A proline in one of the target's helices, flanked by a valine and a phenylalanine, marks a nonpolar patch in an otherwise largely polar site. The target is a PadR family transcription regulator, and the binder was a 94-residue minibinder. None of these binders was made or tested, so every structure and binding effect here is a prediction.

Target sequence: MSKWLASGLRRDVCVVVAGEGSPTQQSVKRAVERKHDDRIDPQRFVGVIRKLESAGIIERERDGLHDRLLLTDAGQRRLREHHAWVADYLDD

Starting binder: RLEEARRYLRRQFPGWDVRLALEDGDLAIELKAPGSRPVRYSIPERVFDAAKSPREVFDHVEWAMFIVFSNGPAEARRLFKRAIEELERRLAAR

Structure prediction before any mutation:
């Protein structure tokens, strides 16, 4: 398993960004909170976003007041690798 | 109504100190994470009154706190002012 996916929260963020295309940070936070039926501390959430950015997995697109998050090519590859690994175990 | 707003913010900032007060035509908002300095925002009472729900207003506060964590409080205050001005225009148009 890739080191960038060691945190379930990091993985879930990547999944939401990939699935929603270019969501805002708040949209991602709400989607992950809905999945887990739990609230995420905003400071912890921003820390996760910053770690994913520094690892080259996501990037921001600034447009006026709002940032939108994008999965980079590297992020897409790593997420697909993780999915393939999971599918290899579950599709038996 | 004010208590509903407090409940909303407490859900979004679990374990934080949240203070709301209506002061001279403004809603004063103070948020303090454990071990940190408080951060303060102000929203015209007219904007708070015109909003359909706490989410419509206080999602901007949460967003501004993301900016505090990423870029610092000065940038957050600047962007928050712009966001509330934009919200006010939108509310006035409906």
């Amino acid at each position: 398993m890739s080191k960038w996916l060691a945190s379930g929260l990091r993985r879930d963020v990547c999944v939401v960004v990939a699935g929603e295309g270019s969501p805002t940070q708040q949209s991602v936070k709400r989607a992950v909170e809905r999945k887990h039926d739990d609230r995420i501390d905003p400071q912890r959430f921003v820390g996760v976003i910053r770690k994913l950015e520094s690892a080259g997995i996501i990037e921001r697109e600034r447009d006026g007041l709002h940032d939108r998050l994008l999965l980079t090519d590297a992020g897409q590859r790593r997420l697909r690798e993780h999915h393939a690994w999971v599918a290899d175990y579950l599709d038996d | 109504r004010l208590e509903e707003a407090r409940r909303y913010l407490r859900r979004q900032f679990p374990g934080w100190d949240v203070r709301l007060a209506l002061e001279d035509g403004d809603l004063a908002i103070e948020l303090k994470a454990p071990g940190s300095r408080p951060v303060r925002y102000s929203i015209p009472e007219r904007v708070f009154d015109a909003a359909k729900s706490p989410r419509e207003v206080f999602d901007h506060v949460e967003w501004a706190m993301f900016i505090v964590f990423s870029n610092g409080p000065a940038e957050a205050r600047r962007l928050f002012k712009r966001a509330i001005e934009e919200l006010e225009r939108r509310l006035a148009a409906r």

In the starting model, the binder's third helix laid Phe66 and Phe69 over the target's Pro42 and Val46. Its Asp59 and Glu62 paired with the target's Arg30 and Lys29, while its Trp63 rested against the target's loop residue Leu65. Each mutant was built on, and compared with, the best design up to that point, called the template.

## Mutant 1: binder positions 55, 69 and 82

With Arg55 to Lys, Phe69 to Met and Arg82 to Gln, predicted association with the target was strongly disfavored relative to the template. The mutant could not be placed reliably on the target. In the template, Phe69 covered the target's Pro42, Gln43 and Val46, while Arg55 and Arg82 lay against its Arg30 and Leu65. Losing the aromatic ring may have mattered, but the mutations could not be judged separately.

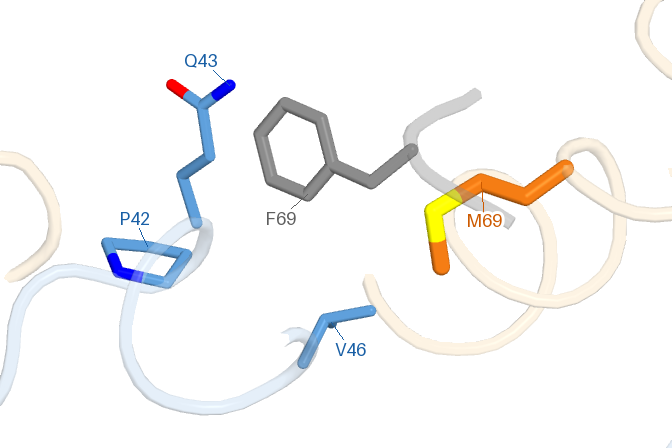
Phe69 to Met, laid onto the template's pose by the target's Pro42, Gln43 and Val46, with the old side chain gray, the new one orange and target residues blue. Each close-up shows one of several predicted models, with close polar atoms joined by dashes; only those that persist from model to model count as bonds in the text.

## Mutant 2: binder positions 70 and 71

Predicted affinity after Ser70 to Thr and Asn71 to Tyr stood above that of the template. Asn71, in the third helix, had made no lasting contact, whereas the longer tyrosine lay against the target's Asp67 and hydrogen-bonded to it. Thr70 only grazed the target's Val46 and Arg60. The tyrosine seemed the likelier contributor, though it was not tried alone. This mutant became the template.

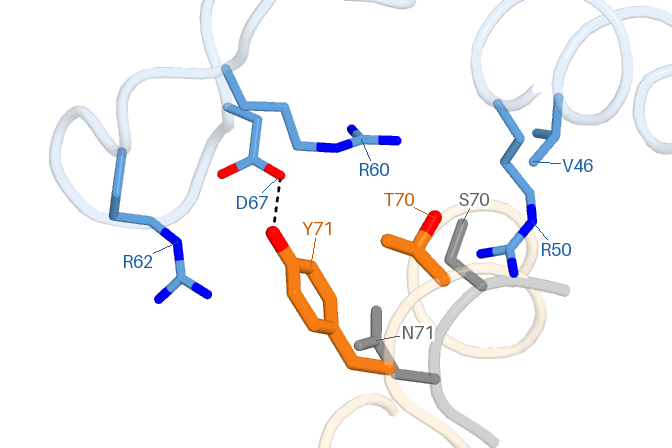
Asn71 to Tyr and Ser70 to Thr, with the target's Val46, Arg50, Arg60, Arg62 and Asp67.

## Mutant 3: binder positions 36, 66 and 88

Given Ser36 to Gln, Phe66 to Met and Glu88 to Ala, the binder was expected to bind more strongly. Met66 kept the phenylalanine's contacts with the target's Gln26, Lys29, Pro42 and Val46 but gave up Gln25 and Phe45. Its flexible chain may have fitted more easily than a rigid ring. Gln36, in a loop, brushed the target's Gln43, position 88 stayed clear of the interface, and the binder's Glu75 gained a salt bridge to the target's Arg62. All three mutations entered the template, with the credit unresolved.

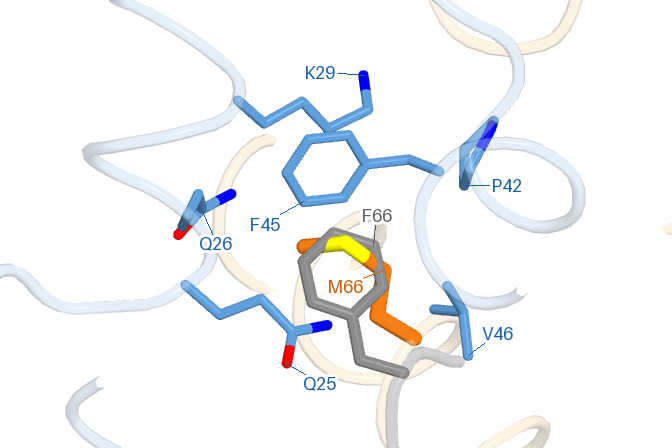
Phe66 to Met, with the target's Gln25, Gln26, Lys29, Pro42, Phe45 and Val46.

## Mutant 4: binder position 67

For the binder carrying Ile67 to Lys, modelled association was disfavored relative to the template. Isoleucine had made no persistent target contact. Lysine formed a salt bridge with the target's Asp67 and a hydrogen bond to its Leu65 backbone, but the binder's Trp63 lost its hold on the target's His66 and also bonded to that backbone. The new charge pair apparently did not repay this rearrangement, or the cost of stripping water from a lysine.

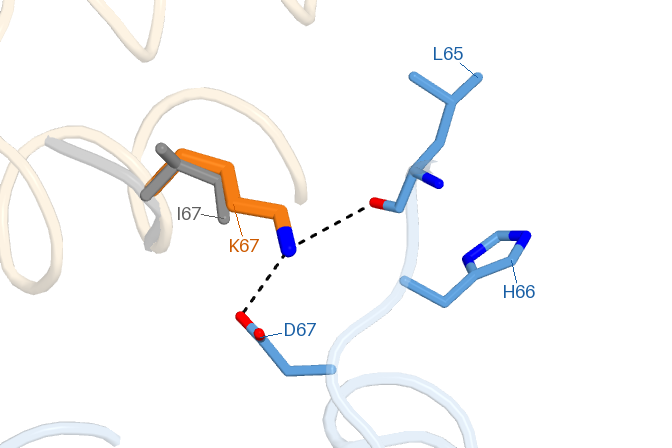
Ile67 to Lys, with the target's Leu65, His66 and Asp67.

## Mutant 5: binder position 63

Computed affinity after Trp63 to Thr fell below the template's. The tryptophan had covered the target's Leu65 and His66 and hydrogen-bonded to the histidine. The much smaller threonine merely skimmed those residues and the target's Gln26. Because this mutation came alone, it suggested that this part of the site suits a large ring with a hydrogen-bonding group.

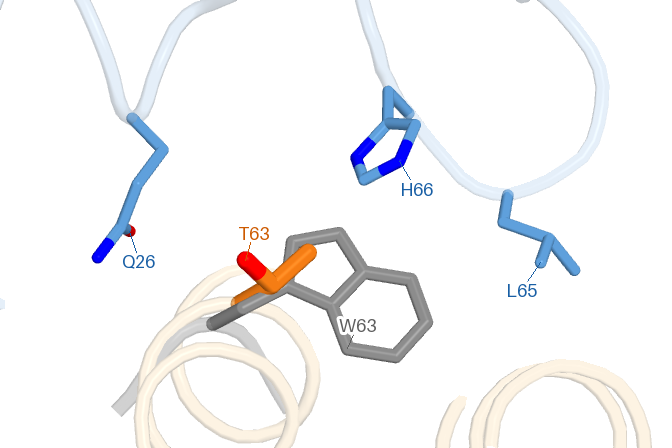
Trp63 to Thr, with the target's Gln26, Leu65 and His66.

## Mutant 6: binder positions 66, 69 and 71

With Met66 to Val, Phe69 to Trp and Tyr71 to Leu, the binder was predicted to bind far less strongly. No dependable model of the complex emerged. Valine has less reach than methionine, tryptophan needs more room than phenylalanine, and leucine cannot supply the tyrosine's hydrogen bond to the target's Asp67. Any of these could have unsettled the third helix.

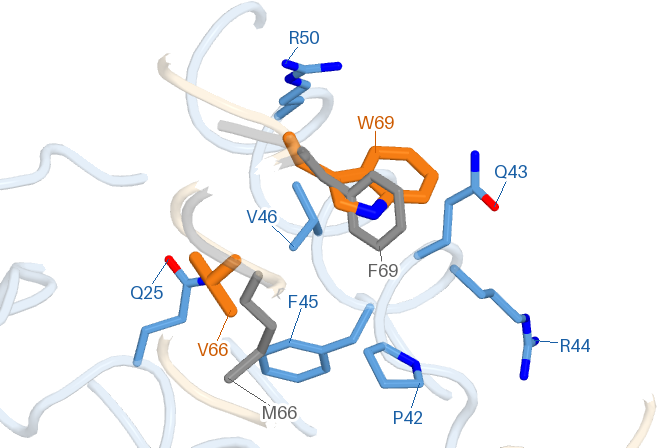
Met66 to Val and Phe69 to Trp, laid onto the template's pose near the target's Pro42, Phe45, Val46 and Arg50.

## Mutant 7: binder positions 62 and 66

Glu62 to Asp with Met66 to Trp left predicted association less favorable than the template's. The shorter Asp62 kept the salt bridge to the target's Lys29 but lost the close fit against it and the hydrogen bond to the target's Gln26. Trp66 left the target's Gln26, Lys29 and Pro42 and reached toward its Phe45, Ile49, Arg60 and Asp67. The broader footprint apparently did not make up for what the pair abandoned.

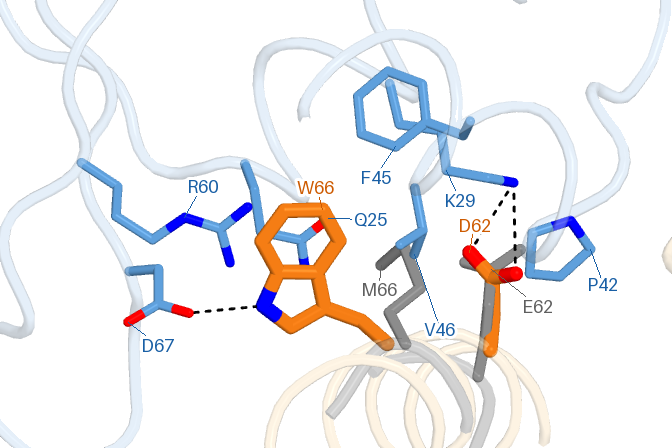
Met66 to Trp and Glu62 to Asp, with target residues including Lys29, Pro42, Phe45, Arg60 and Asp67.

## Mutant 8: binder positions 62, 66 and 69

Modelled affinity after Glu62 to Leu, Met66 to Trp and Phe69 to Asn stood far below the template's. The binding arrangement was too uncertain to read. Trp66 had still allowed a defined complex in mutant 7, which cast suspicion on its new companions. Leucine removed the charge facing the target's Lys29, and asparagine offered a small polar group to its nonpolar Pro42 and Val46.

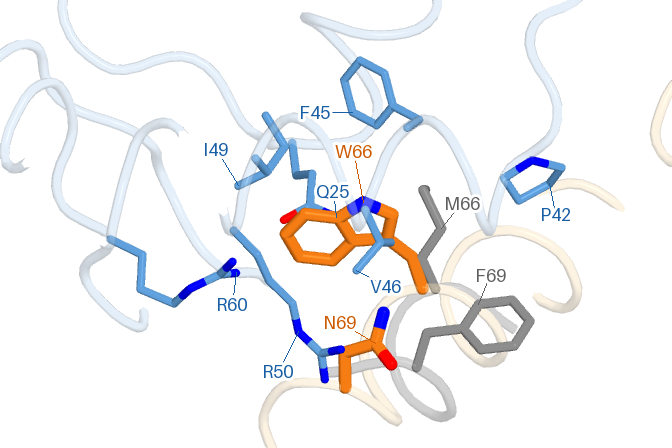
Met66 to Trp and Phe69 to Asn, laid onto the template's pose near the target's Pro42, Phe45, Val46 and Ile49.

## Mutant 9: binder positions 12, 16 and 66

Carrying Gln12 to Asp, Trp16 to Lys and Met66 to Tyr, the binder was expected to bind much more weakly. Its position on the target could not be established. The mutations removed Trp16's hydrogen bond to the target's Asp41 and risked placing both a charge and a hydroxyl near the target's Pro42. Which mattered most remained unclear.

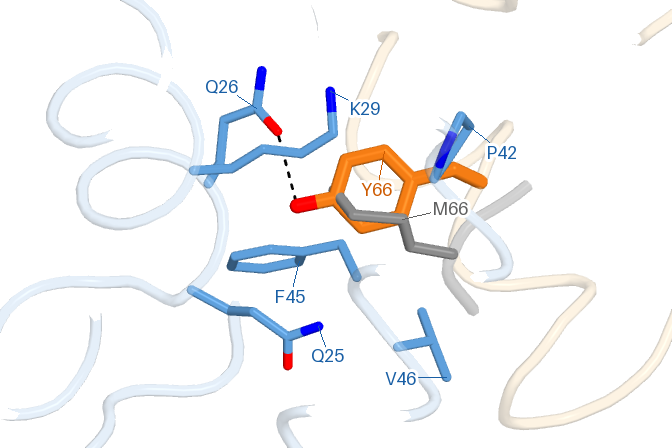
Met66 to Tyr, with the target's Gln25, Gln26, Lys29, Pro42, Phe45 and Val46.

## Mutant 10: binder positions 13 and 62

For the binder with Phe13 to Leu and Glu62 to Asn, computed association was heavily disfavored. Leu13 still lay against the target's Pro42. Asn62 hydrogen-bonded to the target's Lys29, but the salt bridge and the bond to its Gln26 were gone, and the binder's Trp63 lost its bond to the target's His66. As in mutants 7 and 8, the result was consistent with position 62 needing both length and negative charge.

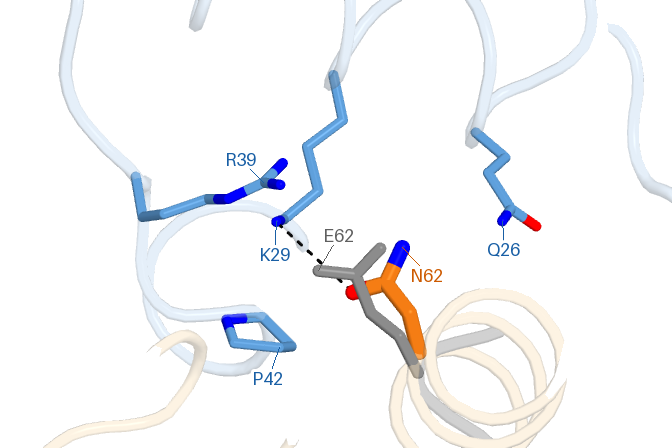
Glu62 to Asn, with the target's Gln26, Lys29, Arg39 and Pro42.

## Mutant 11: binder positions 16, 63 and 69

Predicted affinity after Trp16 to Tyr, Trp63 to Ser and Phe69 to Leu stood below that of the template. Leu69 preserved the phenylalanine's contacts, but Tyr16 lost the hydrogen bond to the target's Asp41. Ser63 bonded to the target's Gln26 and stayed against its Leu65 while giving up His66. That loss echoed mutant 5 and may explain part of the decline.

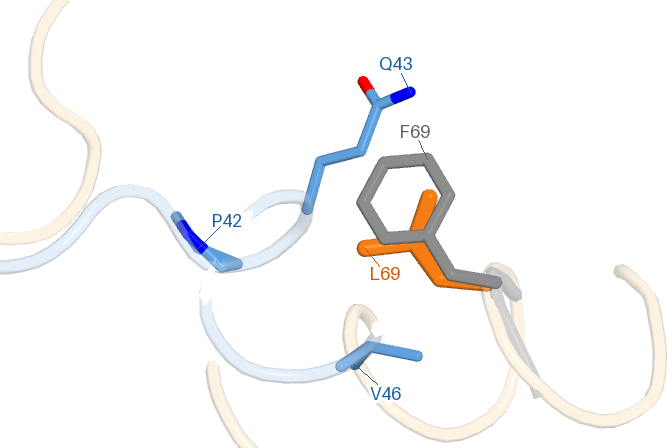
Phe69 to Leu, with the target's Pro42, Gln43 and Val46.

## Mutant 12: binder positions 36, 59 and 71

With Gln36 to Ala, Asp59 to Glu and Tyr71 to Gln, the binder was predicted to bind far less strongly. Glu59 kept the aspartate's contacts with the target's Gln26 and Arg30, yet the binder's Glu62, a helical turn away, lost its grip on the target's Gln26 and Lys29. Gln71 lacked the hydrogen bond to the target's Asp67, and Ala36 no longer reached its Gln43. Weakening several polar anchors together probably accounted for the drop.

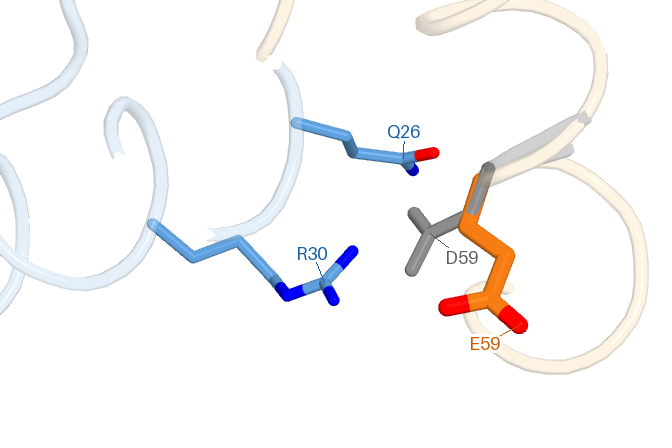
Asp59 to Glu, with the target's Gln26 and Arg30.

## Mutant 13: binder position 12

For the binder carrying Gln12 to Leu, predicted association was favored over the template. Both side chains, in the first helix, made only glancing contact with the target's Arg39 and Pro42, and leucine also brushed its Arg30. The binder's Gln36 gained a hydrogen bond to the target's Gln43, and its Arg55 no longer sat close to the like-charged Arg30. The benefit may therefore have been partly indirect. Leu12 was carried forward.

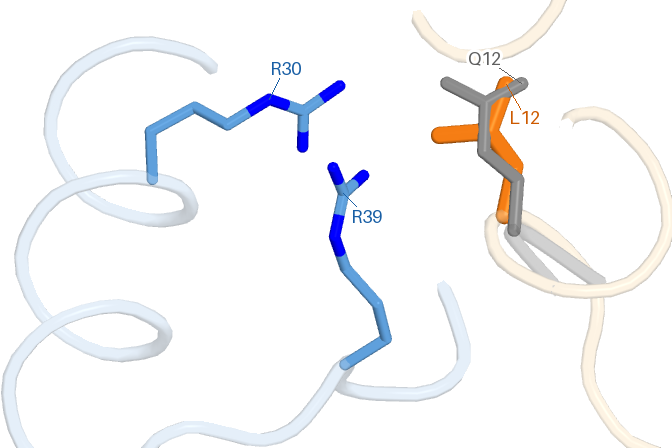
Gln12 to Leu, with the target's Arg30 and Arg39.

## Mutant 14: binder positions 33, 80 and 91

Computed affinity after Ala33 to Pro, Phe80 to Leu and Leu91 to Phe fell below the template's. Loop position 33 grazed the target's Gln43 before and after, and the other two, in the fourth helix, stayed off the interface. The contacts did not explain the result, though the binder's own fold may have been disturbed.

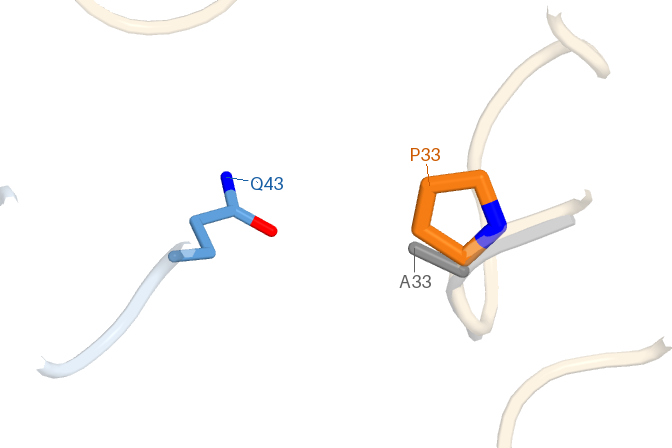
Ala33 to Pro, with the target's Gln43.

## Mutant 15: binder positions 11, 67 and 68

Given Arg11 to Glu, Ile67 to Lys and Val68 to Ala, the binder was expected to bind much less strongly. No trustworthy complex was obtained. Arg11 had sat near the target's Arg39, so reversing its charge might have relieved a repulsion. However, Lys67 had already been unfavorable alone, and trimming Val68 may have loosened the binder's own structure.

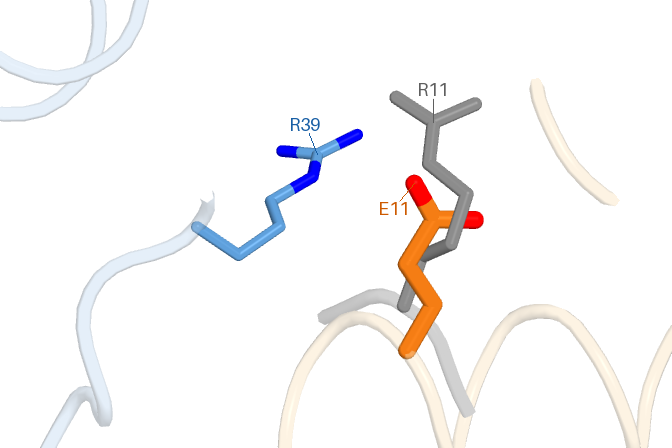
Arg11 to Glu, with the target's Arg39.

## Mutant 16: binder positions 66, 75 and 86

With Met66 to Ile, Glu75 to Ala and Glu86 to Val, modelled association was disfavored relative to the template. The branched Ile66 reached only the target's Val46, leaving its Gln26, Lys29 and Pro42. In the fourth helix, Ala75 lost the salt bridge to the target's Arg62, and Val86 lost a faint contact with its Leu65. Either of the first two losses could explain the decline.

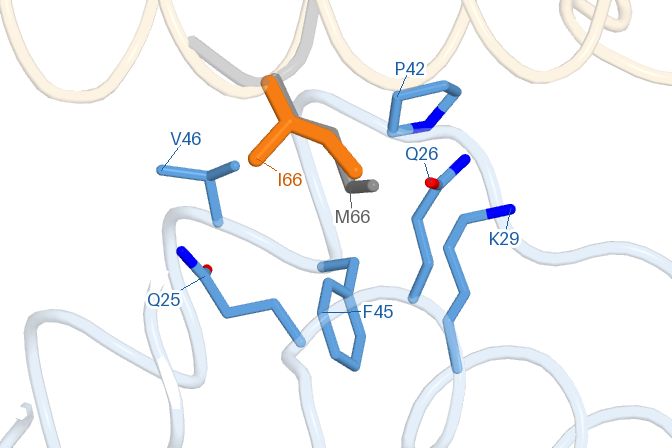
Met66 to Ile, with the target's Gln25, Gln26, Lys29, Pro42, Phe45 and Val46.

## What the predictions favor

The best design was mutant 13, which combined Gln12 to Leu, Ser36 to Gln, Phe66 to Met, Ser70 to Thr, Asn71 to Tyr and Glu88 to Ala. Its interface was modelled with confidence, and its predicted binding was far stronger than the starting binder's.

Final binder: RLEEARRYLRRLFPGWDVRLALEDGDLAIELKAPGQRPVRYSIPERVFDAAKSPREVFDHVEWAMMIVFTYGPAEARRLFKRAIEELARRLAAR

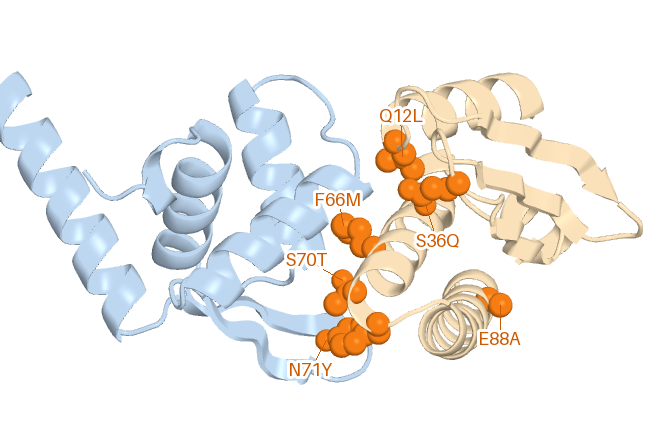
The whole final complex, with the target pale blue, the binder pale orange and side chains that differ from the start as orange spheres.

The predictions favor an interface carried by the binder's third helix. Over the target's Pro42 and Val46, they favor nonpolar side chains, with an unbranched methionine at position 66 and phenylalanine at 69. Facing the target's Arg30 and Lys29, they favor aspartate at 59 and the longer glutamate at 62. Aromatics that can hydrogen-bond suit the other flank, with Trp63 against the target's Leu65 and His66 and Tyr71 against its Asp67. At the rim, they favor leucine at 12, with Trp16, Gln36 and Glu75 meeting the target's Asp41, Gln43 and Arg62.

The clearest things to avoid, each tried alone, are a small residue in place of the binder's Trp63 and a lysine at its position 67. On the weaker evidence of combined mutations, the predictions also discourage shortening or neutralizing Glu62, putting branched or bulkier residues at 66, and replacing Phe69 or Tyr71.